Mutating a minibinder against a DUF4870 domain-containing protein

The binder covers a long, mostly helical surface of a DUF4870 domain-containing protein from a Chloroflexota bacterium. The surface is rich in leucine, isoleucine and phenylalanine, with scattered lysines and other polar residues. The binder has 88 residues, in two helices joined by a loop.

Target sequence: MENKSELIEQLQSLIAIKILHAIALSFSFLYGPLTGLAWIIICLKNKKFEWDASTNTINFTALVVFLVLVWTKRLLDKKIETIKSKLAG

Starting binder: LQAFIDALEALLSAAFDFSRDQQLPFLKFLFDYADELEPGDGPGPGPEPEIVEPVIMMIEMFLQTEGVTVKTTREDLRLLRKLAEEEE

Co-folded model of the target and the binder:
Amino acid sequence: MENKSELIEQLQSLIAIKILHAIALSFSFLYGPLTGLAWIIICLKNKKFEWDASTNTINFTALVVFLVLVWTKRLLDKKIETIKSKLAG
Amino acid sequence: LQAFIDALEALLSAAFDFSRDQQLPFLKFLFDYADELEPGDGPGPGPEPEIVEPVIMMIEMFLQTEGVTVKTTREDLRLLRKLAEEEE
């Protein structure tokens, strides 16, 4: 029972969320998997491991956030396509 | 509504450009810094290809995914703009 004006507002909101989500995904990629892998490579090259509990916690948290954002991207795209289908038909 | 759509398009373009411009140089900086700490080679080829190539592939796969997201989002914004014009 959603009218066209309501669907348009929903689509607008979802597109804005998708863009903000992409920005968050980029930052979490930079600090999670990318930084973690680079740090591991640097440690292997220098043959020394220096554990910093604060840095490792931040990296793990960013990795978890990255995985959550990848999952929610799929849900967000599905919802956008559903609204676009309702508007078309 | 049109001004908001224009702002979203600008933000989308800026976000993609920022992501692309930061990730490869950041990785290069980390490897160059590691070379400076371990004096063996100057600004040569850097780390071994077998170690570096997976990181580069990860960056490329992520950038391809972002490119698809930008393209699909741009198409969605165009649809939203058309619908907004029809509502007048």

All structures and binding effects here are computed, so experiments might show something different. Each mutant is made from the binder that is the running best and compared with it.

Mutant 1 is E38->K/T69->S. Loop residue E38 rests against target N46, and T69 in the second helix hydrogen-bonds to target K73. Predicted binding is essentially unchanged, and the starting binder stays. K38 sits near the like charge of target K45, and S69 only grazes target K18 and K73, so neither original contact seems decisive.

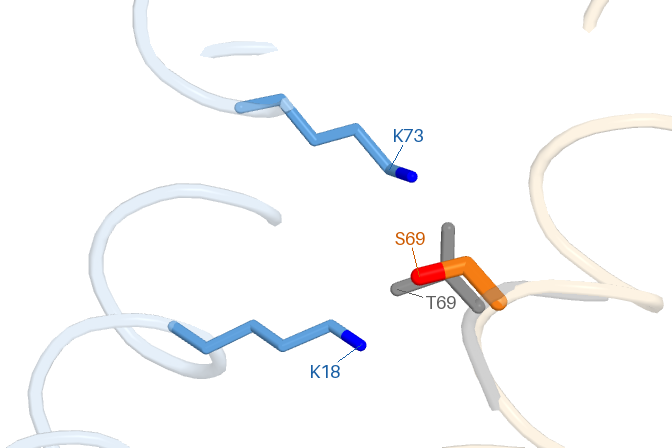
T69->S beside target K18 and K73, with the old side chain gray, the new one orange and target residues blue. Throughout, dashed lines are the polar contacts of just the one model drawn; the text goes by what most predictions agree on, which may be fewer bonds.

Mutant 2 is F26->W/L30->Y/E38->D. In the first helix, F26 lies on target L30, and binder L30 brushes target A38 and I42; E38 meets target N46. Predicted affinity holds about level, and nothing is kept. W26 adds target Y31 and a hydrogen bond to T35, Y30 covers target T35, A38, W39 and I42, and D38 hardly reaches N46. This patch apparently has room for larger rings without rewarding them.

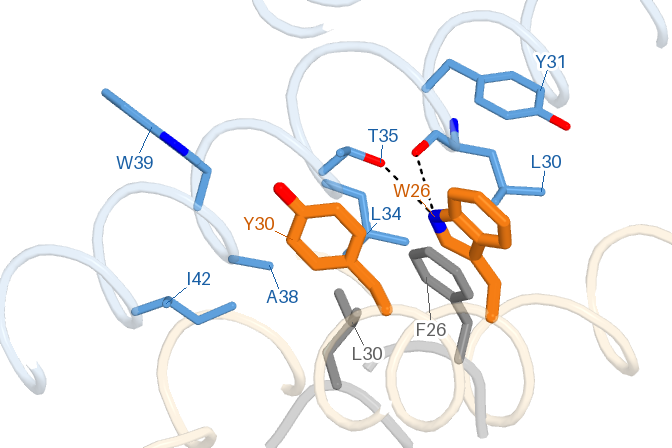
F26->W and L30->Y among target L30, Y31, T35, A38, W39 and I42.

Mutant 3 is L8->Q/M58->E. L8 in the first helix touches target A16 and I19, and M58 in the second touches target F29, P33 and L37. Predicted affinity rises, making this the running best. Both new residues keep those partners, and Q8 hydrogen-bonds to target Q12, though binder F4 loses its contact there. The new bond may explain the gain, but neither mutation is tested alone.

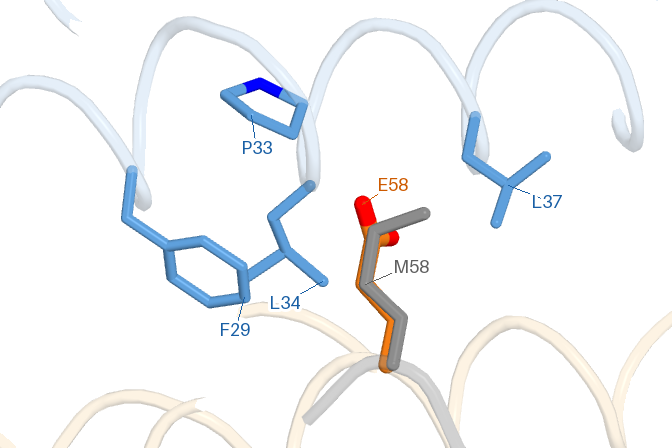
M58->E with target F29, P33, L34 and L37.

Mutant 4 is L11->E/F26->L/L77->E. L11 contacts target I19 and I23, F26 target L30, and L77 target I15. The combination is expected to reduce affinity sharply and is dropped. The binder cannot be placed reliably, so its contacts are unknown. Burying carboxylates against isoleucines is a likely cost.

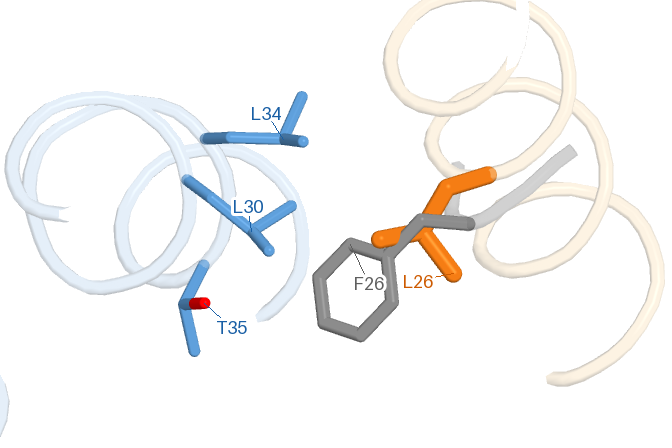
F26->L with target L30, L34 and T35.

Mutant 5 is A34->S/L83->I. A34 sits against target I42, and L83 against target I8 and L87. Predicted binding is reduced, and the running best stands. No dependable pose emerges. A hydroxyl may suit the nonpolar contact poorly, or isoleucine's branch near the backbone may spoil the fit.

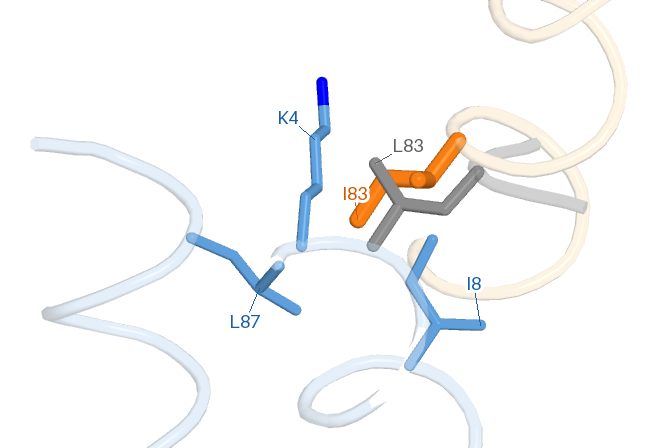
L83->I near target K4, I8 and L87.

Mutant 6 is L30->M/E38->I/I51->T. Binder L30 now touches target T35, E38 skims target N46, and I51 meets target I41. Predicted affinity barely moves, so these mutations are left behind. I38 settles against N46, while M30 and T51 make only faint contacts. The packing of I51 seems dispensable, unless opposing effects cancel.

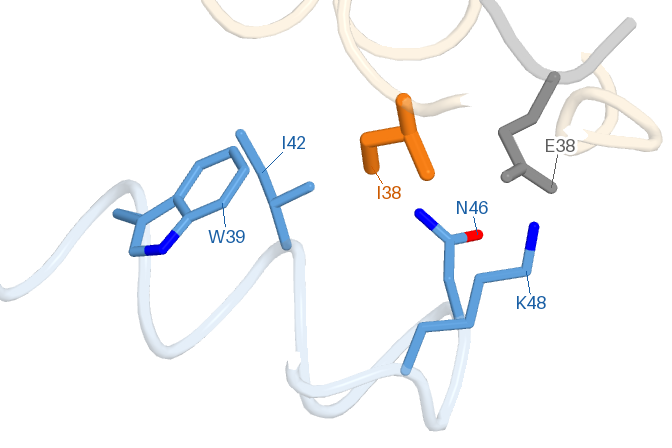
E38->I with target W39, I42, N46 and K48, the old binder overlaid on the new pose.

Mutant 7 is L77->F/L83->G. Both leucines are in the second helix, L77 on target I15 and L83 on target I8 and L87. Predicted affinity falls steeply, and the pair is discarded. The binding geometry is uncertain, but glycine removes a packing side chain and tends to weaken helices, and phenylalanine may crowd I15.

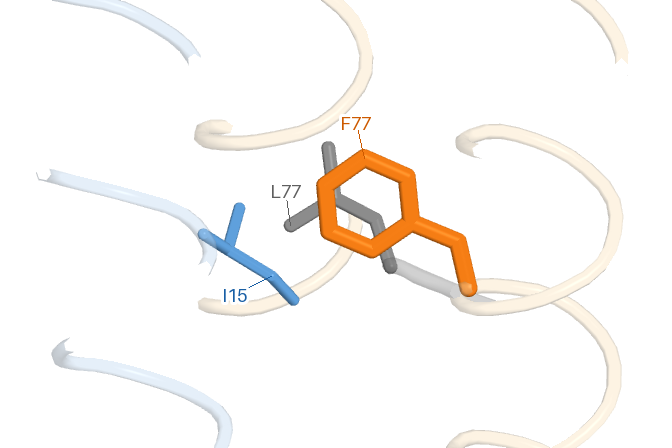
L77->F beside target I15.

Mutant 8 is F26->E/G46->Q. F26 leans on target L30, and G46 in the loop just reaches target K45. The pair is predicted to diminish binding and is not kept. With no trustworthy pose to inspect, the cause could be a charge facing leucine or lost loop flexibility.

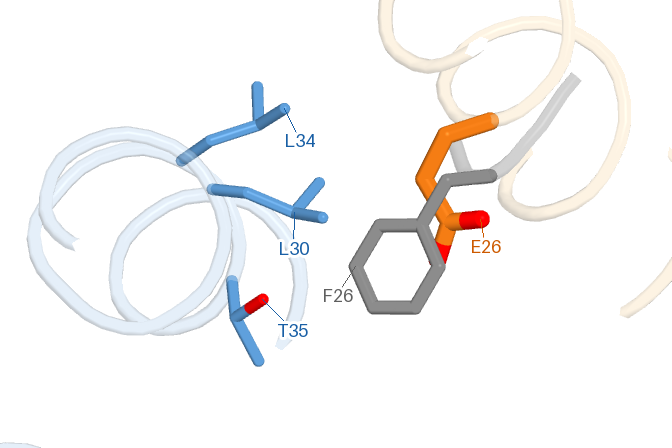
F26->E with target L30, L34 and T35.

Mutant 9 is L12->W/A34->E/L80->Y. L12 touches target I19, A34 target I42, and L80 nestles among target I8, L11, Q12 and I15. Predicted binding is greatly reduced, and none is retained. The model settles on no clear arrangement. Each mutation puts a larger side chain at a largely nonpolar contact, so crowding is plausible.

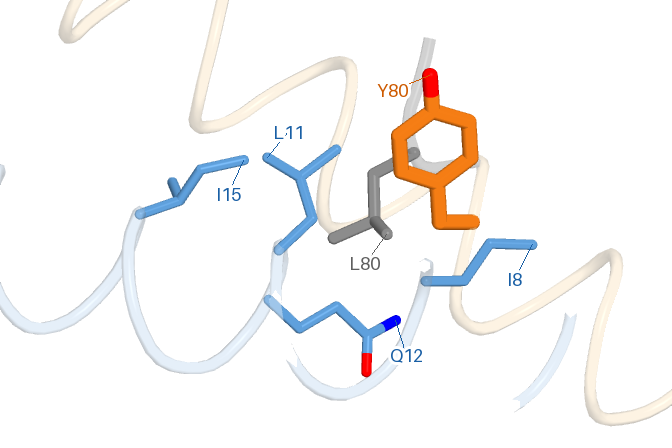
L80->Y among target I8, L11, Q12 and I15.

Mutant 10 is F31->D/D76->V. F31 covers target A38, I41 and I42. D76 touches target I15 and forms a salt bridge with K84, close to the like charge of E81. Predicted affinity falls a long way, leaving the running best in place. The new contacts cannot be read with confidence. Probably the cost comes from giving a hydrophobic patch a charge, depriving a lysine of its partner, or both.

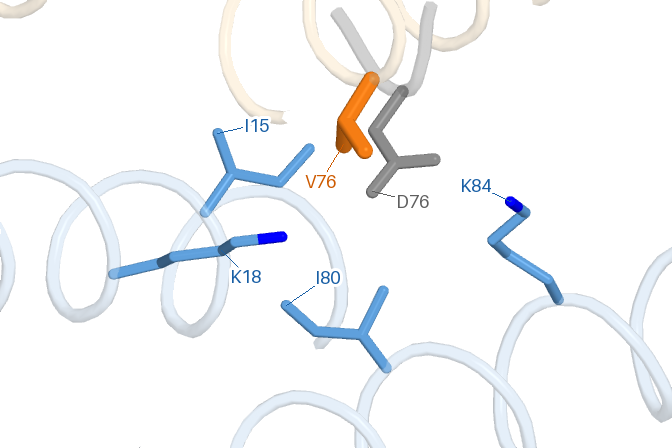
D76->V with target I15, K18, I80 and K84, the mutant overlaid on the earlier pose.

Mutant 11 is L1->S/E38->D. The N-terminal L1 lightly touches target I8 and Q12, as E38 does target N46. Predicted binding is improved, and this becomes the running best. S1 only brushes Q12, while D38 forms a salt bridge with target K48; binder I51 loses target I41. The bridge may help, but the same aspartate brings neither bridge nor gain in mutant 2, so context or S1 could matter.

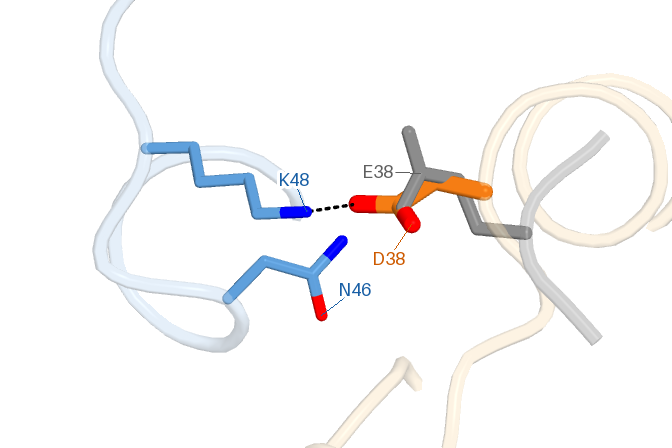
E38->D with target N46 and K48, the old binder overlaid on the new pose.

Mutant 12 is D38->P/G44->D/L80->I. D38 pairs with target K48, loop residue G44 has no lasting partner, and L80 contacts target L11, Q12 and I15. Together they are predicted to diminish binding markedly and are set aside. Neither new loop residue engages the target, I80 loses I15, and binder F26, F31 and I51 also shed contacts. The missing bridge and poorer packing may both contribute.

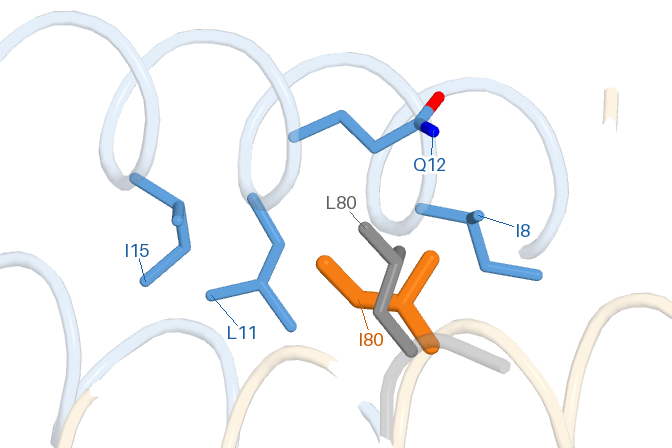
L80->I among target I8, L11, Q12 and I15.

Mutant 13 is L30->I/L79->F/A84->V. Binder L30 touches target T35, L79 touches target K84, and A84 makes no consistent contact. Predicted affinity rises strongly, and all three enter the running best. I30 adds target A38, F79 spans target L11, K84 and L87, and V84 grazes target I8. Binder D76 gains a salt bridge with target K18, while a few contacts lapse, including a hydrogen bond from binder E66 to target S26. Broader hydrophobic coverage is a likely reason, though the credit cannot be divided.

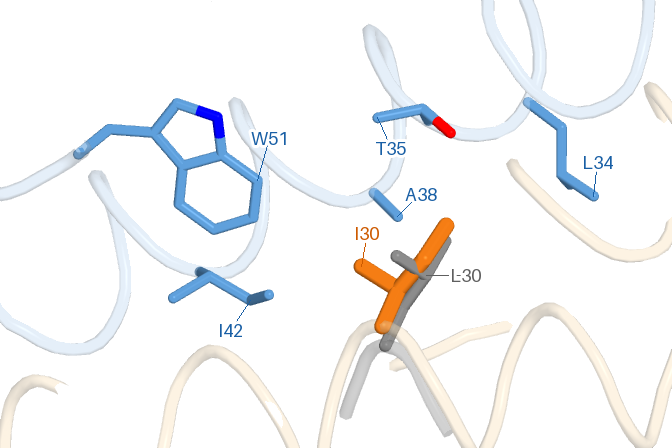
L30->I with target L34, T35, A38, I42 and W51.

Mutant 14 is L11->F/E87->N. Binder L11 lies against target I19 and I23, and E87 against target I8. The pair is expected to reduce affinity and is not carried forward. F11 keeps both isoleucines, but N87 scarcely reaches the target, and binder Q8 and F18 lose target I19 and F27, respectively. The bulkier ring may displace its neighbours.

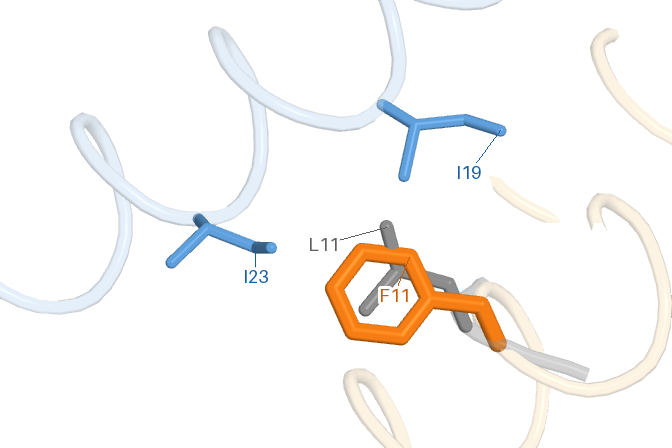
L11->F against target I19 and I23.

Mutant 15 is L11->F/S19->V/E48->M. Binder L11 contacts target I19 and I23, S19 hydrogen-bonds to target S26, and E48 in the loop has no stable contact. Predicted binding is much reduced, so the running best remains. F11 adds target L20, V19 touches S26 without a hydrogen bond, and M48 stays free. Binder Q8 again loses I19, and Q23 and F62 lose some packing. The deeper fall than in mutant 14 suggests that the serine hydroxyl matters, although the other mutations differ too.

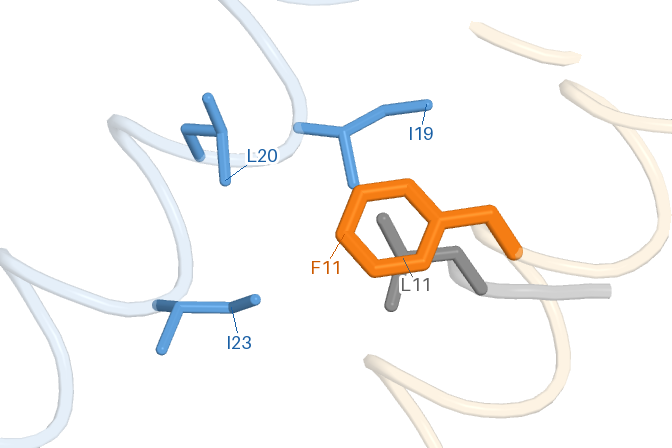
L11->F with target I19, L20 and I23.

Mutant 16 is Q8->L/L77->I. Q8 hydrogen-bonds to the backbone of target Q12 and touches I19, while L77 rests on target I15. Predicted affinity falls sharply, and both are rejected. L8 contacts target I15, A16 and I19 but cannot make the bond, and I77 still meets I15. This agrees with mutant 3 in suggesting a role for glutamine, though every mutant that replaces L77 also fares far worse.

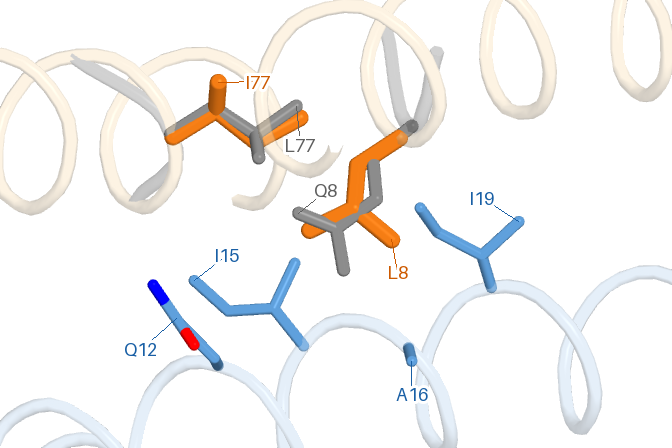
Q8->L and L77->I with target Q12, I15, A16 and I19.

The best design overall is mutant 13, which carries L1->S/L8->Q/L30->I/E38->D/M58->E/L79->F/A84->V. Together these are expected to enhance affinity greatly over the start, and the interface is modelled with confidence.

Final binder: SQAFIDAQEALLSAAFDFSRDQQLPFLKFIFDYADELDPGDGPGPGPEPEIVEPVIMEIEMFLQTEGVTVKTTREDLRFLRKLVEEEE

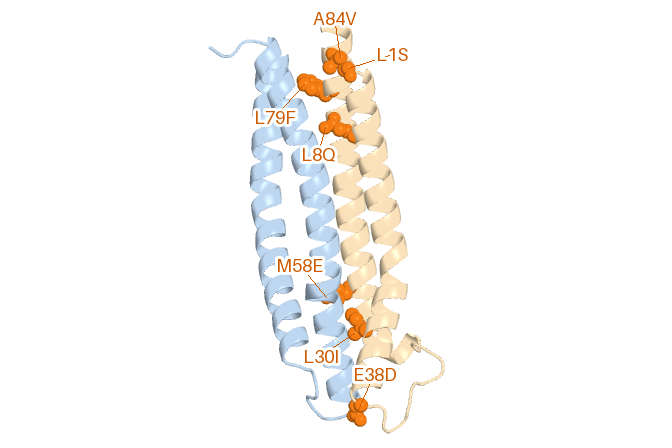
The final complex, with the target pale blue, the binder pale orange and side chains that differ from the start as orange spheres.

The predictions favor a binder with closely fitted nonpolar side chains along both helices. That means leucines at binder positions 11, 12, 77, 80 and 83 against the target stretch from I8 to I23, and phenylalanine at 79 reaching target L11 and L87. Further along, they favor an aromatic ring at binder position 26 on target L30, with binder I30, F31 and A34 covering target T35, A38 and I42. Binder F62 lies against target L25, F29 and F66, but is untested.

The favored polar residues have specific partners: binder Q8 with target Q12, S19 with target S26, D38 with target K48, and D76 with target K18 and K84. The predictions disfavor losing these pairings, adding charge at binder positions 11, 26, 31, 34 or 77, and exchanging the fitted leucines for rings or isoleucine. Charge is not excluded everywhere, since binder E58 is accommodated beside target F29 and L37. Because mutations always come in groups here, each single-position preference remains an inference.